The starting design was an 85-residue minibinder set against a DUF4823 domain-containing protein from Pseudomonadaceae.

Target sequence: MDSTHFVRDQSAFMPARSTYYIALPDDGMYGAKPYPRSGQMTSAVIRSALQRNGQTAIVANRVEGLDQALNSARQGGYNYLVFPIILHWEDRATEWNFRRDKVEVKIDLIDVFSANVESSTLIEGKSGIATLGGDHPQDLLPEPINEYFQSLFSGLQH

Starting binder sequence: QKKKAPRIIFQAKIGPGKAEKLYKILEDDLAKNGFKEIFKKAEKTKIKDSSLSIILKVSNKNFDKISDEIEEIAEKAVEKAKKLN

Backbone model:
């Protein structure tokens, strides 16, 4: 499958070992139609990326707004809140001339104690022409998210 | 809190044998648009037969504008590389 990913990352380096509460975002939308479970898929990829980098991470069991999520993370004793927002989630509706699958996700990493935003990144993924029956927008997430989180800890591996 | 230079991560999966062509096109197009030093000083570059991943460090000054410009250049480079069969 052809794809492109573009990540805009304005982050601080993260500590070597920390605990993360990952919010569950609202599902992605195309027009008025939600893509079911896209929020869960997004947060699951984030959890996997954090775990690959030696971090403790859990995903929230319900959709929360920012204030609710921060409070839940604080009550649970987590160091950081990961707050993803799905900004765009497009599954190509026609085979003619125009659209690729597209996903756009913003991820904020927030220090639970100070409420400061330590990292803010925008991840875009676009598929090529291979969307018939086999490819889905969620397939665009693992690679850029894994690379983004690896970059947050890369100074610690070397 | 530790700060790092802002970054752009570009990744592409492209047809077999096309990743090196994409890299060369990207290098040329970035240089033509004033981003030669950013490309030359890439933090990380991975090229495989069908995939390219590159991390570019950019300044905070004009980050959004520079990111928009680099994204447009990268998308056009992918289109050019796909046409070279």
């Amino acid at each position: 499958m052809d794809s492109t990913h573009f990540v805009r990352d304005q982050s601080a380096f993260m500590p070597a070992r920390s605990t993360y509460y990952i919010a569950l975002p609202d599902d992605g939308m195309y027009g008025a139609k939600p893509y079911p479970r896209s929020g869960q898929m997004t947060s699951a990829v984030i959890r996997s990326a954090l775990q690959r980098n030696g971090q403790t991470a859990i995903v929230a069991n319900r959709v929360e707004g920012l204030d609710q999520a921060l409070n839940s993370a604080r009550q649970g004793g987590y160091n950081y809140l990961v707050f993803p927002i799905i900004l765009h989630w497009e599954d190509r509706a026609t085979e003619w001339n125009f659209r690729r699958d597209k996903v756009e996700v913003k991820i904020d990493l927030i220090d639970v104690f100070s409420a400061n935003v330590e990292s803010s990144t925008l991840i875009e993924g676009k598929s090529g022409i291979a969307t018939l029956g086999g490819d889905h927008p969620q397939d665009l997430l693992p690679e850029p998210i894994n690379e983004y989180f690896q970059s947050l800890f890369s100074g610690l591996q070397h | 809190q530790k700060k790092k230079a802002p970054r752009i991560i570009f990744q592409a999966k492209i047809g077999p044998g096309k990743a090196e062509k994409l890299y060369k096109i990207l290098e040329d197009d970035l240089a033509k648009n004033g981003f030669k030093e950013i490309f030359k000083k890439a933090e990380k570059t991975k090229i495989k037969d069908s995939s390219l991943s590159i991390i570019l460090k950019v300044s905070n000054k004009n980050f959004d504008k520079i990111s928009d410009e680099i994204e447009e250049i990268a998308e056009k480079a992918v289109e050019k590389a796909k046409k070279l069969n």

All structures and outcomes here were computed, and none was measured. The binder's first strand paired with the target's N-terminal strand, with binder R7, I9, Q11 and K13 making backbone hydrogen bonds to target D9, V7, H5 and S3, respectively. Between them, binder I8 and F10 rested on target F6. The binder's third helix also covered F6 and formed salt bridges with target R8 and K126, while its N-terminal loop lay along target F13.

The first swap, K13H in the binder's first strand, was predicted to strengthen binding greatly. Histidine kept the backbone bond to target S3 and replaced lysine's salt bridge to target E143 with a hydrogen bond and packing. Nearby, binder Q11 settled against target H5. The compact ring perhaps fitted E143 better than a long, flexible lysine did. This mutant became the running best.

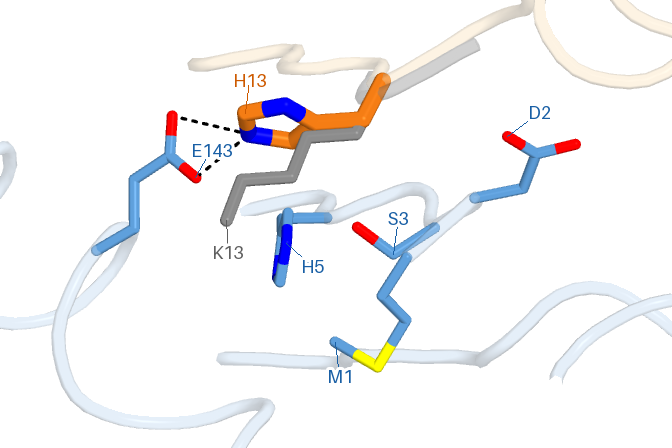
K13H, with the old side chain in gray, the new one in orange, and target residues including S3, H5 and E143 in blue. Here and below, any dashes link polar atoms that lie close in one sampled model; the description keeps to bonds found in a majority of the models.

The mutant combining I8F and S67A showed far poorer predicted binding and was dropped. Strand position 8 still touched target F6, and helix position 67 still touched target R8. Around F6, however, binder I70 lost contact while A74 and E75 gained it. The larger ring may have disturbed how the helix sat, though the loss of serine's hydroxyl could also have contributed.

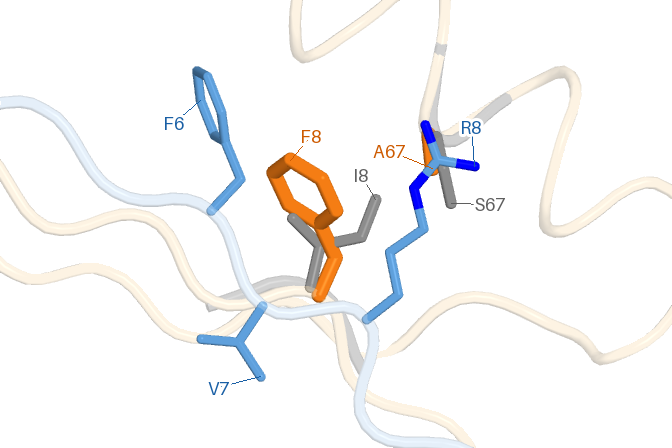
I8F and S67A beside target F6, V7 and R8, with the old binder laid onto the new pose.

The Q11I swap severely compromised predicted affinity and was not kept. Glutamine had rested against target H5 and E143. Isoleucine retained the backbone bond to H5 but leaned on target L122 instead, the pose shifted, and binder K4 lost contacts with target S11, F13 and S151. A branched hydrocarbon apparently suited this polar patch less well than an amide.

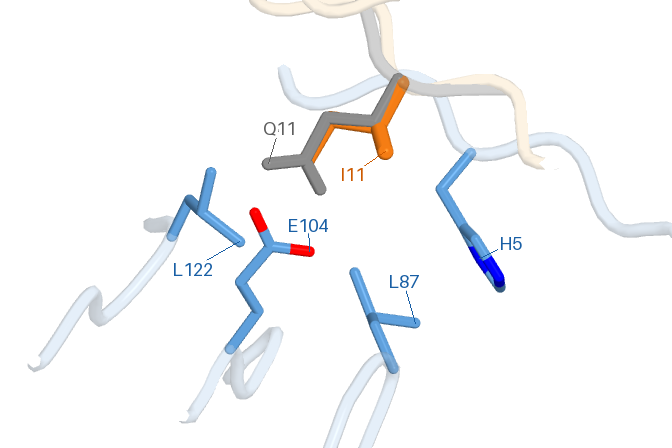
Q11I among target H5, L87, E104 and L122, with the old binder laid onto the new pose.

Once E43H and V78Q were introduced, the modelled interaction weakened sharply, and both were discarded. E43, in the binder's second strand, had only grazed target S154, while V78, in the third helix, had sat against target T4. The mutant could not be placed reliably on the target, so there were no new contacts to explain the loss or assign it to either swap.

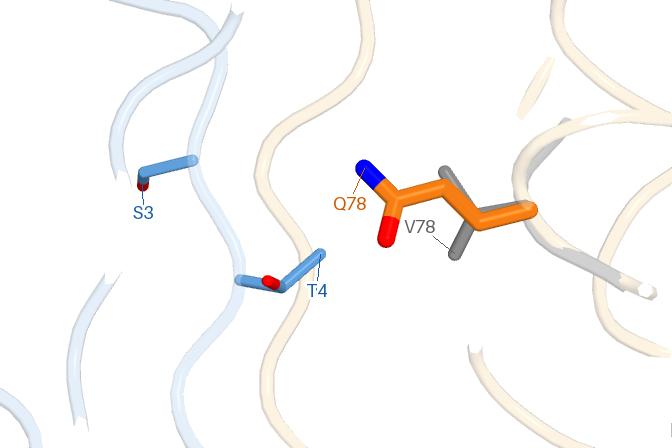
V78Q near target S3 and T4, with the mutant laid onto the earlier design's pose.

Taken together, A12M and H13K were expected to make binding far less tight, so the running best stood. Methionine pressed against target T4, which alanine had scarcely reached. Lysine restored the salt bridge to target E143 at the expense of histidine's packing, and binder Q11 no longer packed against target H5. Undoing the earlier gain plausibly contributed, but methionine's share was not isolated.

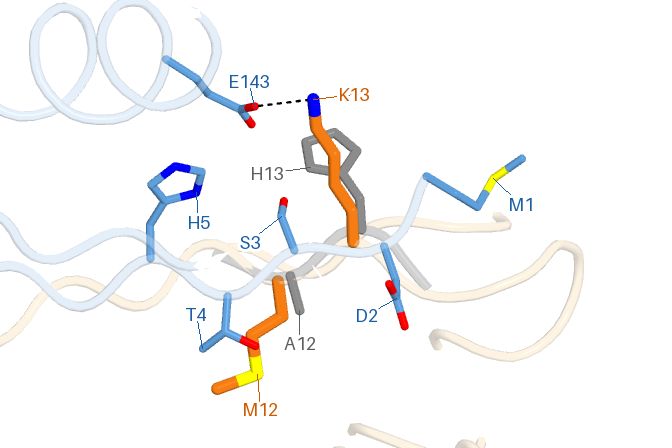
H13K and A12M beside target S3, T4, H5 and E143.

A5I and S53K in the binder were predicted to strengthen binding. Loop position 5 had no stable target contact before or after. On the third strand, S53 had only brushed target E147, whereas the longer, positive lysine formed a salt bridge with it. Binder I9 lost packing against target E147 and Y148, as did binder Q11 against target E143. The bridge was the likelier source of the gain, though neither swap was tried alone. Both joined H13 in the running best.

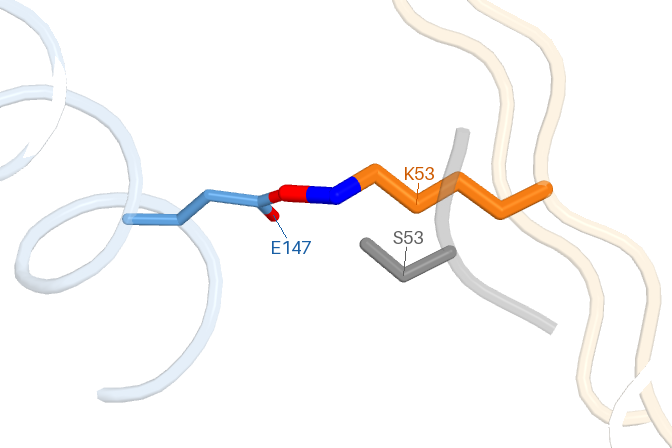
S53K beside target E147.

The mutant carrying Q11I and N60L showed poorer computed binding and was set aside. Isoleucine gave up glutamine's side-chain hydrogen bond and packing with target H5 and again met target L122 in a shifted pose. In a binder loop, leucine lost asparagine's hydrogen bond to target Q10. Each swap removed an amide that had a partner, so either could have been costly.

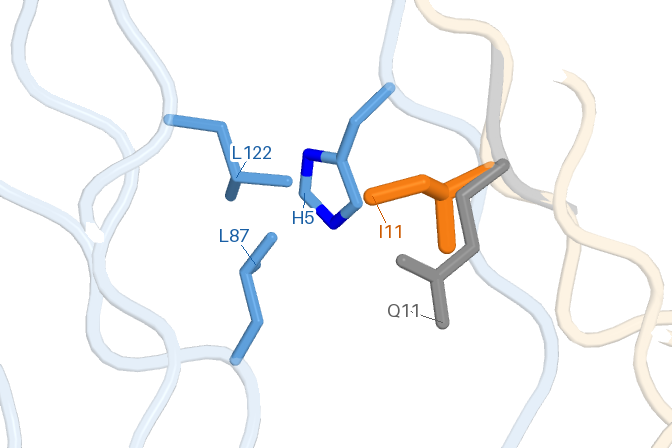
Q11I near target H5, L87 and L122, with the old binder laid onto the new pose.

The H13Q and D68E swaps left predicted affinity about the same and were not adopted. Glutamine kept the backbone bond to target S3 but lost the hydrogen bond to E143, and the longer acid at helix position 68 lost the salt bridge to target R8. New hydrogen bonds from binder K3 and K4 to the target's backbone may have offset these losses.

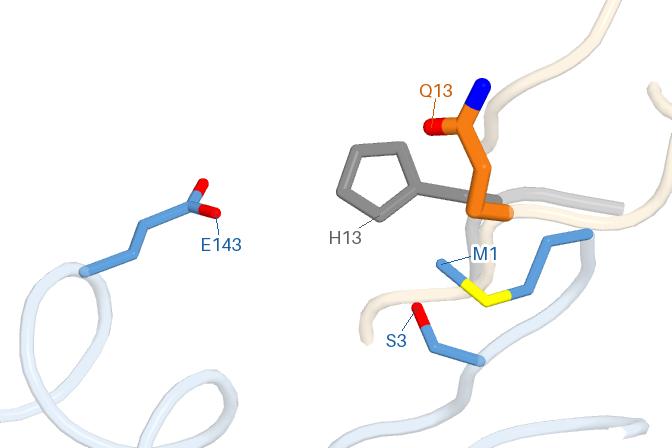
H13Q beside target M1, S3 and E143.

Once Q11I was introduced by itself into the current running best, the modelled interaction weakened. The side chain again left target H5 for L122, the pose moved, and binder K2 lost its backbone bond to target F13. Every mutant with I11 had shifted this way, suggesting that glutamine helped hold the binder in position. Q11 stayed.

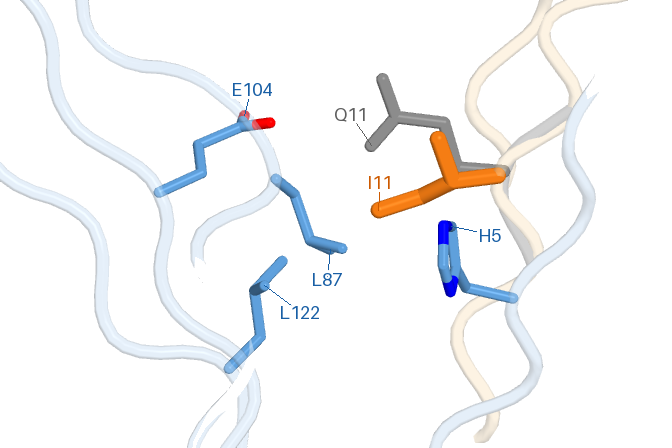
Q11I among target H5, L87, E104 and L122, with the old binder laid onto the new pose.

As a pair, Q1N and A19G were expected to leave binding about as tight as in the running best, which stayed unchanged. At the binder's tip, the shorter amide preserved both the packing against target P15 and the hydrogen bond to target Y80. Position 19, in the first helix, had no lasting target contact with either residue, consistent with the lack of change.

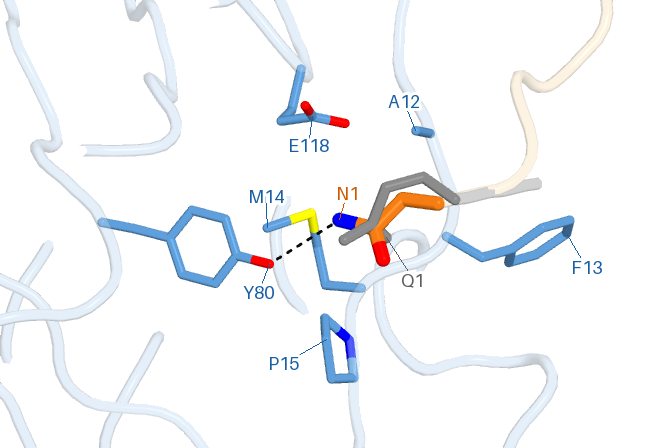
Q1N near target F13, P15, Y80 and E118.

R7K and E71Q in the binder were predicted to weaken binding greatly, and neither was kept. Lysine held the backbone bond to target D9 but lost arginine's packing there. In the third helix, glutamine removed a like-charge approach to target E124 and hydrogen-bonded to both E124 and R8, but gave up the salt bridge to R8. Binder Q1 and K2 also lost contacts. Any relief of repulsion was apparently outweighed, though the two swaps were not separated.

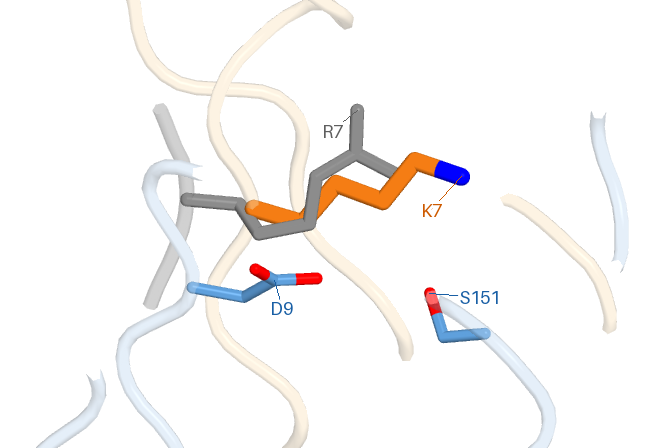
R7K beside target D9 and S151.

The single I8F mutant showed poorer predicted binding, so I8 remained. Phenylalanine reached target R8 as well as F6, but binder I70 again lost its contact with F6 while A74 and E75 gained theirs. The same rearrangement without S67A supported the idea that the ring crowded the space between strand, helix and target.

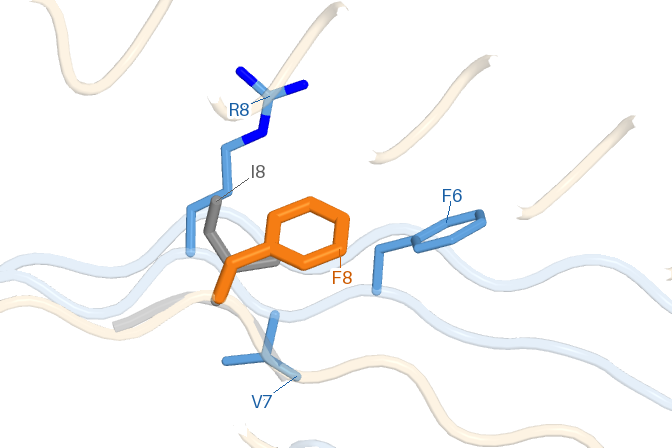
I8F beside target F6, V7 and R8.

The N60L swap alone compromised predicted affinity and was dropped. Asparagine had hydrogen-bonded to target Q10, whereas leucine, similar in size but nonpolar, only skimmed it. With no accompanying swap, the missing hydrogen bond was the simplest explanation.

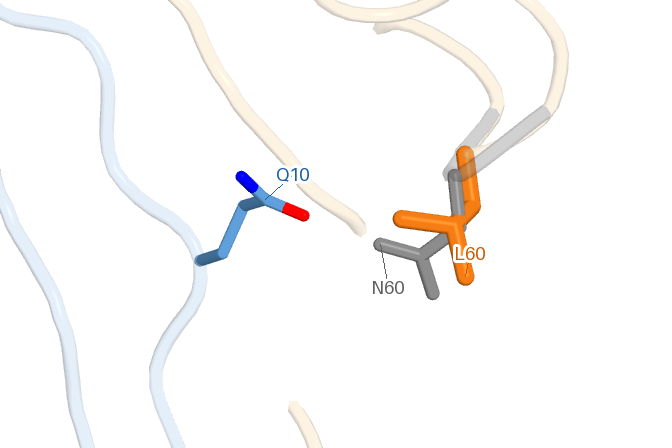
N60L beside target Q10.

Once K4R and E75D were introduced, the computed interaction weakened, and the running best stood. Both kept their salt bridges, loop position 4 to target D9 and helix position 75 to target K126. Arginine gained contacts with target S151 but no longer packed against S11 and A12, and binder N60 lost its hydrogen bond to target Q10. Those losses may have mattered, although the contacts did not single out either swap.

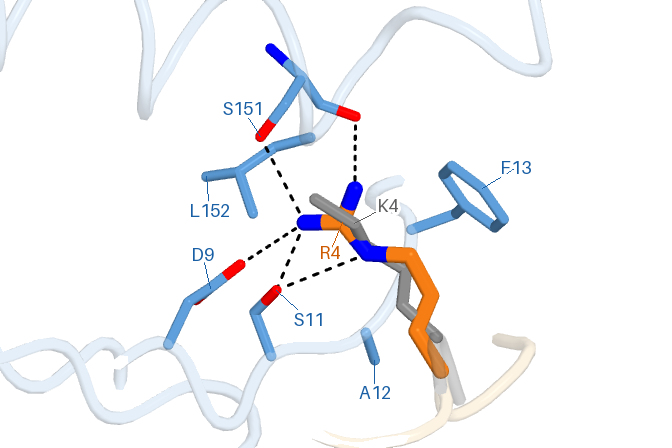
K4R among target D9, S11, A12, F13 and S151.

Taken alone, the I14W mutant was expected to bind about as tightly as the running best, and it was not carried forward. The loop isoleucine had hardly reached target D2. Tryptophan lay against target T4, but binder F10 and V78 lost their contacts there, so the large ring seemed merely to replace existing packing.

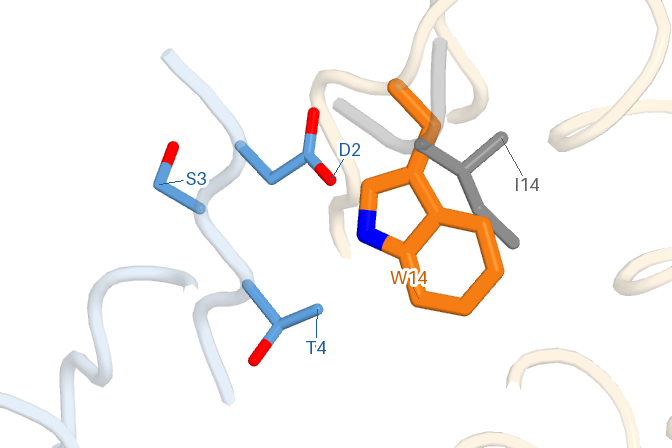
I14W beside target D2, S3 and T4.

The best design overall carried A5I, K13H and S53K. It was predicted to bind far better than the starting design, and its interface was modelled with confidence.

Final binder sequence: QKKKIPRIIFQAHIGPGKAEKLYKILEDDLAKNGFKEIFKKAEKTKIKDSSLKIILKVSNKNFDKISDEIEEIAEKAVEKAKKLN

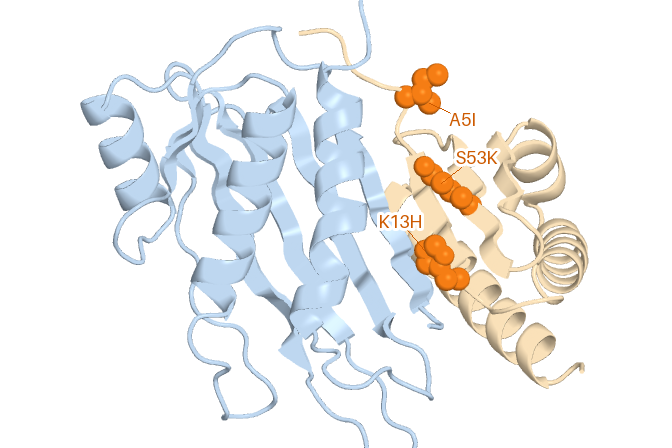
The whole final complex, with the target in pale blue, the binder in pale orange and the side chains that differ from the start as orange spheres.

The predictions favored a binder that paired its backbone with target S3 through D9, using positions 7, 9, 11 and 13. Polar side chains suited the end near target H5 and E143, with glutamine at 11 and histidine over lysine at 13, although glutamine at 13 was tolerated alongside D68E. Target F6 was best enclosed by a hydrophobic group of binder I8, F10 and I70, with position 8 kept aliphatic.

Around that core, the favored binder placed K4 against target D9, an amide at 60 against target Q10, and acids at 71 and 75 against target R8 and K126. Lysine at 53, facing target E147, and arginine at 7 also appeared useful, though the evidence for all these charged positions came from paired swaps. The predictions argued against phenylalanine at 8, against aliphatic replacements for the amides at 11 and 60, and against assuming that a swap was harmless because it preserved charge.